The starting design was a nanobody that sat against a helical face of a DUF7669 domain-containing protein from Deinococcus, using all three CDRs and part of its framework.

Target sequence: MTCREAILDAIRDLLRGREDQTFTPVEVALFMLAREAPYKELTIRGTISHLMCTDEPDPTGRRSQELERVGRGRYRLR

Starting nanobody: QLQLVESGGGLVQPGGSLRLSCEASGSISSIQIMAWYRQAPGKQRELVAWITMYGAPGYADSVKGRFTISRDNAKNTVYLQMNSLRPEDTAIYYCAAYTVEDGSIYRHWGKGTPVTVSS

Here is the predicted structure of the unmutated complex.
């Protein structure tokens, strides 16, 4: 399981039962660390903010479009 | 300062039930997740169950269907209802709280409550 896949799993569980379907990288990192995910906090937060919300497909595969920025450090699933 | 106090552990026969409690006090406003961990002699501490501030629970596979975590926000208390207990559930059970303060994540531990499942 990649870090991106683990992040998406965590987001789905984090948002279950929430009216607000947006989140921050800190919330996701906290949830994943509580579940003992094998990633460092800064890796999780950086992956969300820098690698998972590009506006265009990245042919290198280093960046992806699973997330969308919705303002001031908040994100949603695309 | 955040304090976590567990209670409800004890000796029970296989197939029995126990309800653990963890009361949080002090600086509780930054708590985002509360969890139960357990540690059997000679083993590493393992995550058992967790609950978010929104009340969404989760469980380790080994306890799904037998354990239920719940939260009483009025009492700042989290419960672990343990049913159909087995000898392999014998451990010291620890409450943990995860807080976010100034963008950083902190984990706080209780002192633990022992649970023994034996004939």

Residues are numbered sequentially along each chain, with no antibody scheme. Every structure here was computed, and every verdict on binding comes from a prediction rather than a measurement.

The target's Leu30, Phe31 and Ala34 formed a hydrophobic patch, covered by the binder's Gln32 and Ile33 in CDR1 and Tyr98 in CDR3. Further along CDR3, Val100 and Ile105 extended the contact toward target Val26, and the Gly103 backbone hydrogen-bonded to target Arg45. In CDR2, Trp50, Thr52 and Tyr54 between them met the target's Phe31, Arg35 and Arg18, while framework Tyr37 and Leu47 lay along target Ala34 to Glu36.

The first step, Y54P, put proline in place of the CDR2 tyrosine that rested on target Arg18. It seemed to diminish predicted affinity, so the starting design remained the current lead. The variant could not be placed reliably, but proline removes the aromatic ring and constrains the backbone, and either could have mattered.

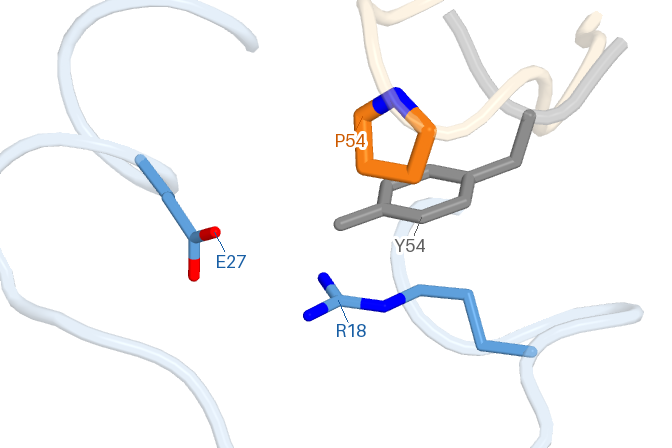
Y54P near target Arg18 and Glu27, with the old side chain in gray, the new one in orange and target residues in blue. Throughout, dashed lines are the polar contacts of just the one model drawn; the description keeps to bonds found in a majority of the models.

A56Y enlarged a CDR2 alanine that only grazed target Arg16. With this edit the modelled affinity fell, and alanine stayed. No trustworthy pose emerged, so it is only a guess that the ring crowded the target's loop.

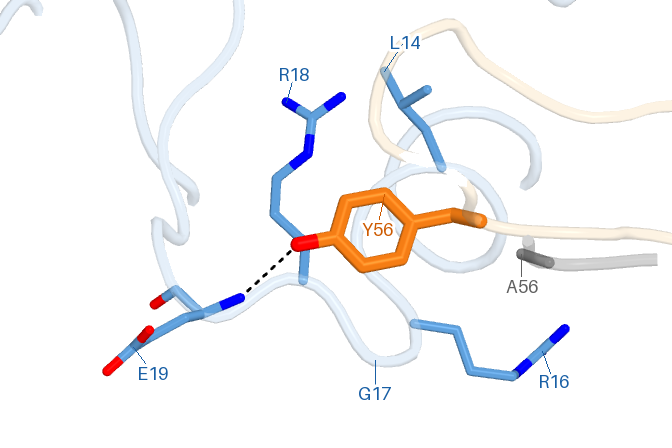
A56Y beside target Leu14 and the stretch from Arg16 to Glu19.

Y54N exchanged the ring lying against target Arg18 for a small amide. The prediction was a probable impairment, and the edit was dropped. Its binding geometry was uncertain. Since asparagine lacks proline's backbone restriction, the simplest reading of both results is that the tyrosine itself was useful, perhaps as a broad surface for the arginine to lie on.

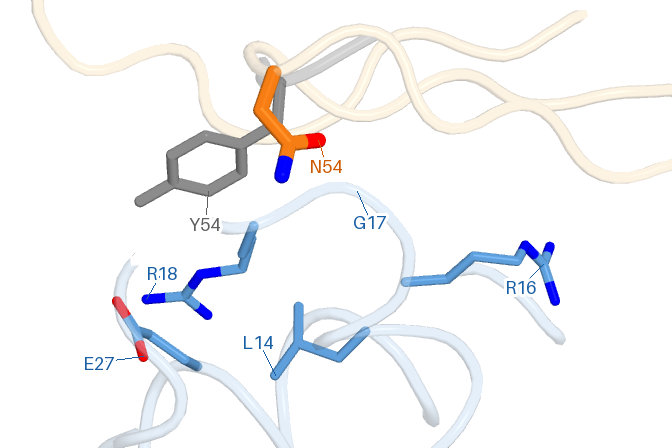
Y54N laid onto the earlier design's pose, with target Arg16, Arg18 and Glu27 among the residues drawn.

I105V trimmed a carbon from the CDR3 isoleucine nestled among target Val26, Ala29, Leu30 and Glu41. The computed effect on binding was unfavorable, and isoleucine was retained. There was no dependable pose to inspect, though valine may have been too short to fill that hollow.

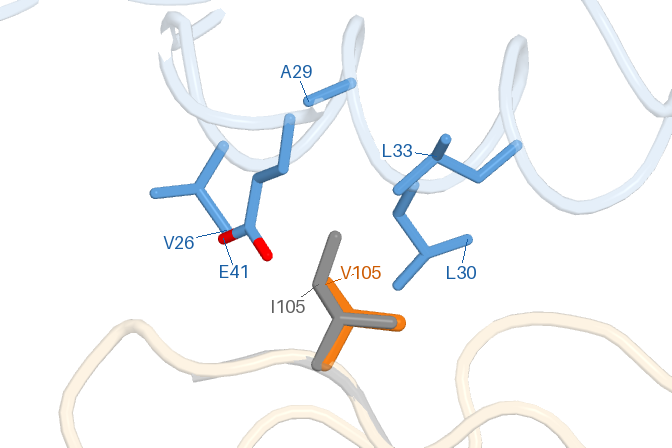
I105V laid onto the earlier design's pose, among target Val26, Ala29, Leu30, Leu33 and Glu41.

I33L moved the branch point of the CDR1 side chain touching target Leu30, Phe31 and Ala34. It appeared to enhance predicted affinity, and the variant became the current lead. Leucine touched the same residues. Elsewhere, the binder's own framework Arg45 gained a salt bridge to target Glu36, and binder Val100 lost contact with target Leu30. A small resettling of the nanobody may have helped, since the local contacts did not explain the gain.

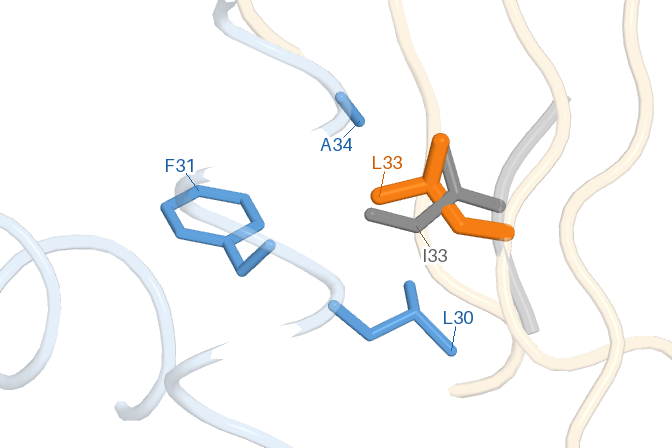
I33L against target Leu30, Phe31 and Ala34.

Y98W placed an indole where the CDR3 tyrosine lay over target Leu30 and Ala34. Through this edit the expected affinity rose sharply, and it was carried forward alongside I33L. Tryptophan kept those contacts and also reached target Leu33. These residues occupy neighbouring turns of one helix, and the larger ring system probably buried more of their nonpolar surface.

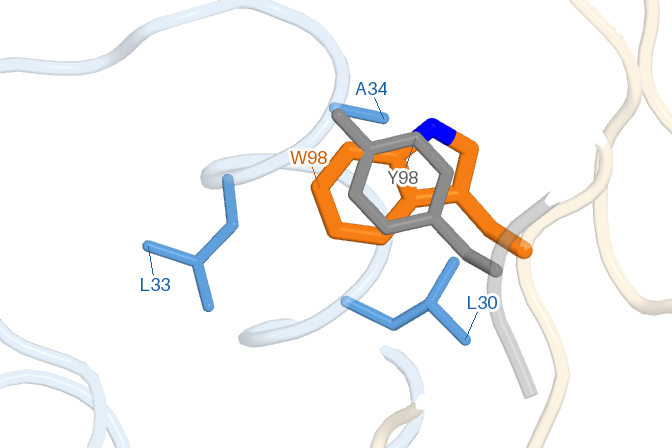
Y98W against target Leu30, Leu33 and Ala34.

W98M replaced that tryptophan, spread across target Leu30, Leu33 and Ala34, with a flexible hydrophobic chain. The modelled result was a probable loss of binding, so tryptophan stayed. Methionine reached the same residues, and binder Arg107 added a hydrogen bond to the backbone of target Leu33. A thin, mobile chain presumably covered the patch less well than a rigid, flat ring.

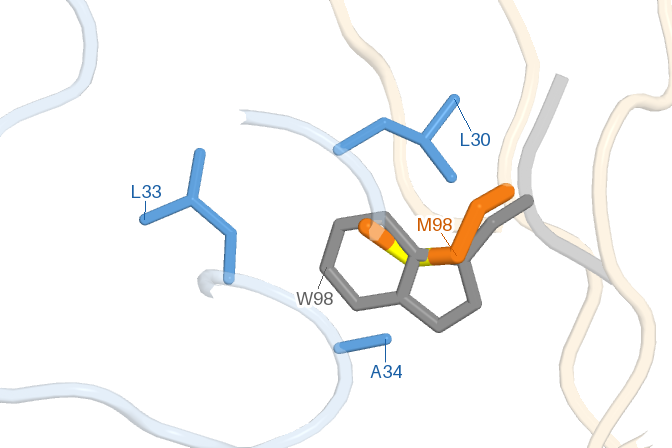
W98M with target Leu30, Leu33 and Ala34.

W98F swapped the same indole, on the same helical patch, for a single aromatic ring. The computed verdict was strongly unfavorable, and the current lead stood. Phenylalanine held target Leu30 and Ala34 but missed Leu33, although binder Arg107 again bonded to that residue's backbone. Tyrosine had fallen short in the same way, which suggests that reach mattered more here than aromaticity alone.

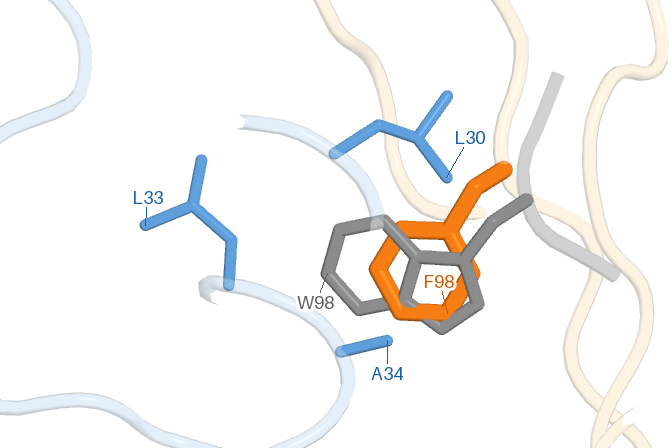
W98F with target Leu30, Leu33 and Ala34.

G103A added a methyl group to the CDR3 glycine whose backbone bonded to target Arg45. It seemed to leave predicted affinity intact and was not adopted. The hydrogen bond persisted, as a main-chain interaction can when the loop accommodates the new side chain.

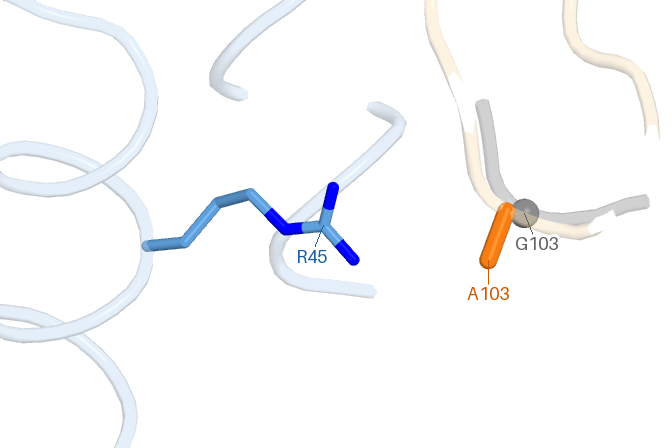
G103A beside target Arg45.

V100T introduced a hydroxyl into the CDR3 side chain that leaned on target Val26. The modelled affinity held steady, and valine remained. Threonine only brushed target Val26 and Leu30, so close packing at this position probably contributed little.

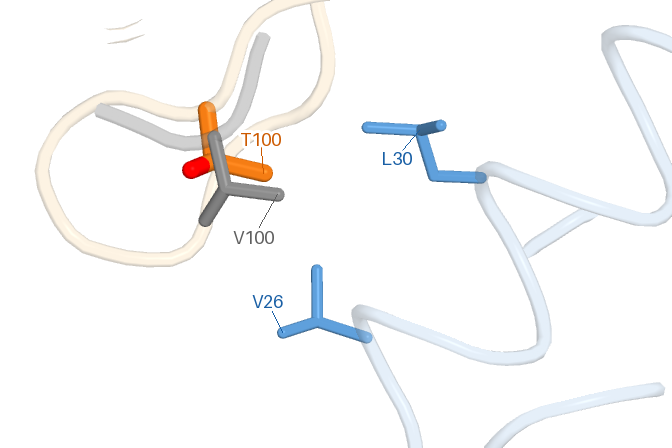
V100T near target Val26 and Leu30.

I105P put proline at the position contacting target Val26, Ala29, Leu30 and Glu41. The forecast for binding was a probable impairment, and the edit was set aside. Proline lost target Ala29 while keeping the others. As with valine, a shorter reach is a plausible cause, and proline may also have strained the loop.

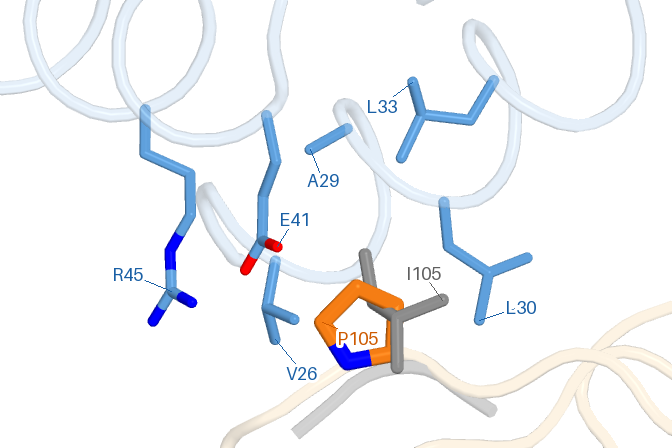
I105P among target Val26, Ala29, Leu30, Leu33, Glu41 and Arg45.

I105K brought a positive charge to the isoleucine's place between those aliphatic residues and target Glu41. Its predicted effect on binding was severely unfavorable, leaving the current lead unchanged. No convincing complex was obtained. Lysine could in principle pair with the glutamate, but burying its charge in mostly nonpolar surroundings probably cost more than such a pairing could return.

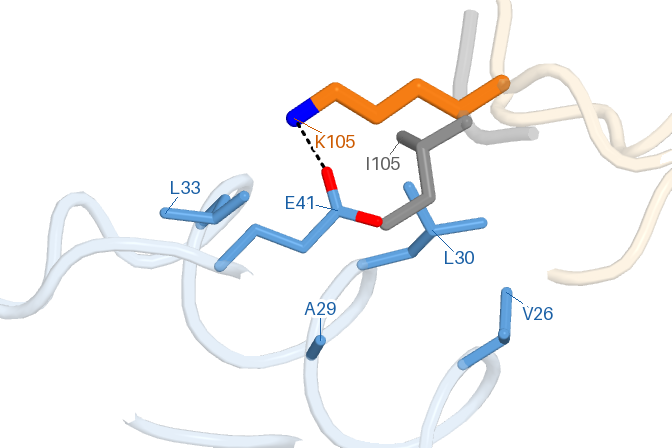
I105K among target Val26, Ala29, Leu30, Leu33 and Glu41.

L33V shortened the binder's CDR1 leucine, which in the current lead touched target Phe31 and Ala34. The edit appeared to strengthen predicted binding, and this variant, still carrying Trp98, became the current lead. Valine contacted target Leu30 and Ala34. Binder Thr52 regained its contact with target Phe31, while binder Tyr37 lost its hydrogen bond to the backbone of target Ala34. A smaller residue may have fitted better once Trp98 shared the patch, but the contacts do not clearly explain the order among isoleucine, leucine and valine.

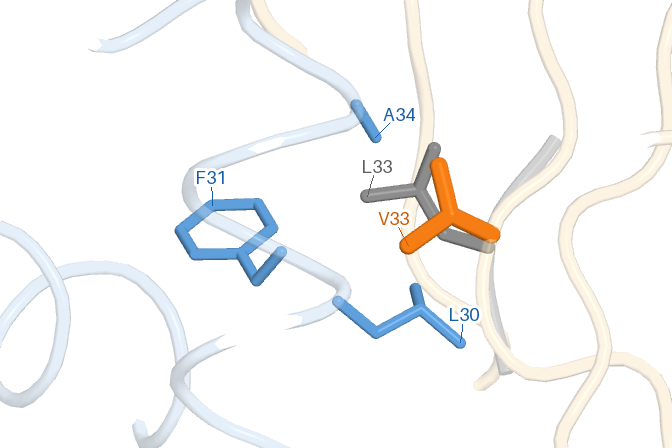
L33V against target Leu30, Phe31 and Ala34.

G103Q gave a long polar side chain to the glycine bonded to target Arg45. The expected affinity stayed about level, and glycine was kept. The backbone bond survived again. Binder Val33 shifted from target Ala34 to Phe31, and binder Tyr37 recovered its bond to target Ala34 and touched Glu36. As with alanine, the main chain seemed to be what counted at position 103.

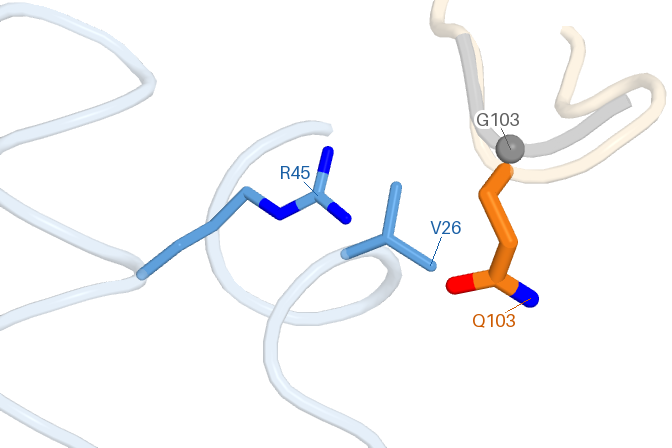
G103Q near target Val26 and Arg45.

W98F was then made with Val33 in the binder, again removing the indole from target Leu30, Leu33 and Ala34. The prediction was a probable large impairment, and tryptophan was retained. Phenylalanine once more failed to reach target Leu33, and a restored bond from binder Tyr37 to the target's Ala34 backbone did not compensate. The preference for the larger ring thus held with either leucine or valine in CDR1.

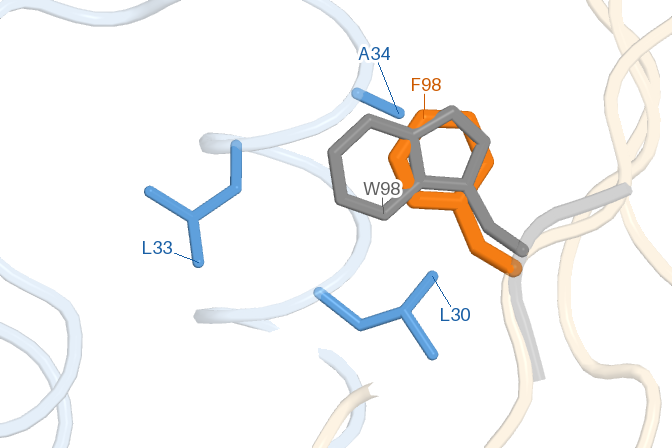
W98F shown against target Leu30, Leu33 and Ala34.

T99L made a CDR3 threonine that skimmed target Leu30 larger and more hydrophobic. The computed call on binding was neutral, and the edit was not carried forward. Leucine made equally glancing contact, while binder Val33 and Tyr37 rearranged as they had with G103Q. The added bulk probably lay away from the target.

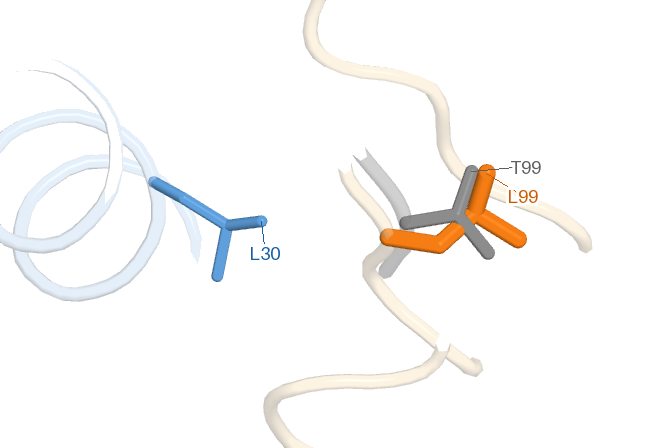
T99L near target Leu30.

I105Y set a bulky phenol where isoleucine fitted among target Val26, Ala29, Leu30 and Glu41. It seemed to diminish predicted affinity greatly, and isoleucine stayed. The variant had no well-defined placement. Taken with valine, proline and lysine, it suggested a snug, largely nonpolar site, where falling short was costly and excess bulk or charge more so.

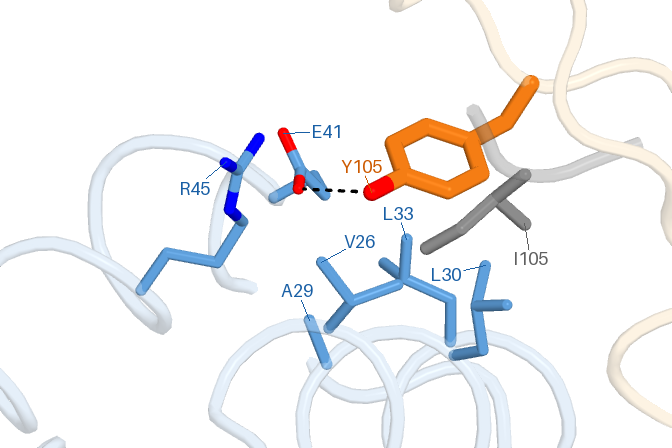
I105Y among target Val26, Ala29, Leu30, Leu33, Glu41 and Arg45.

W50D replaced the CDR2 tryptophan, which by then rested only on target Arg35, with a small acid. The modelled affinity held about steady, and the current lead was kept. Aspartate stayed against the arginine and formed a salt bridge with it. Binder Tyr37 bonded to the target's Ala34 backbone, the binder's Leu47 backbone bonded to target Glu36, and binder Ala56 met target Arg16, while binder Val33 left target Ala34. Charge pairing and these adjustments may have roughly repaid the lost aromatic surface.

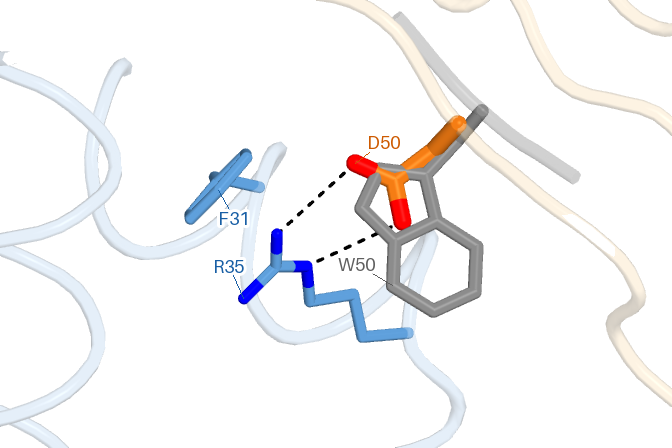
W50D beside target Phe31 and Arg35.

The best design of the series differed from the start by I33V and Y98W. It was predicted to bind far better than the starting nanobody, and its interface was modelled with confidence.

Final nanobody: QLQLVESGGGLVQPGGSLRLSCEASGSISSIQVMAWYRQAPGKQRELVAWITMYGAPGYADSVKGRFTISRDNAKNTVYLQMNSLRPEDTAIYYCAAWTVEDGSIYRHWGKGTPVTVSS

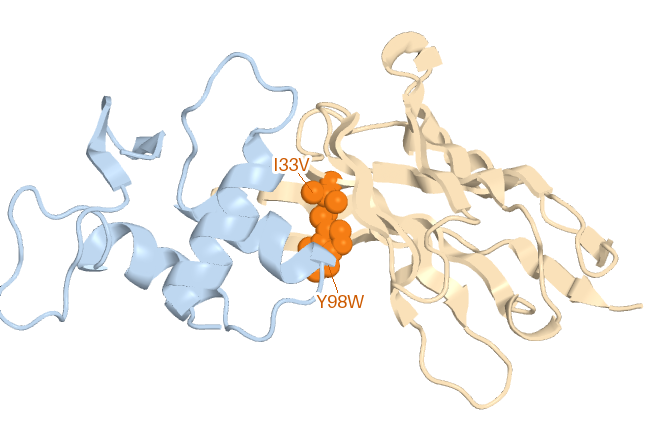
The whole final complex, with the target in pale blue, the binder in pale orange and the side chains that differ from the start as orange spheres.

Overall, the predictions favored a close hydrophobic fit along the target helix from Val26 to Ala34. At binder position 98 they preferred tryptophan, broad enough to span target Leu30, Leu33 and Ala34. At 105 they preferred isoleucine, seated among target Val26, Ala29, Leu30 and Glu41, and at 33 a compact aliphatic residue, with valine ahead of leucine in the presence of Trp98. In CDR2 they favored keeping Tyr54 against target Arg18, and alanine over tyrosine at 56.

Binder positions 99, 100 and 103 tolerated the edits tried without benefiting, and position 50 could meet target Arg35 with either an indole or a carboxylate. The changes to avoid, by these predictions, were a single ring or a flexible chain at 98, loss of the ring at 54, a bulky ring at 56, and a shorter, charged or aromatic side chain at 105.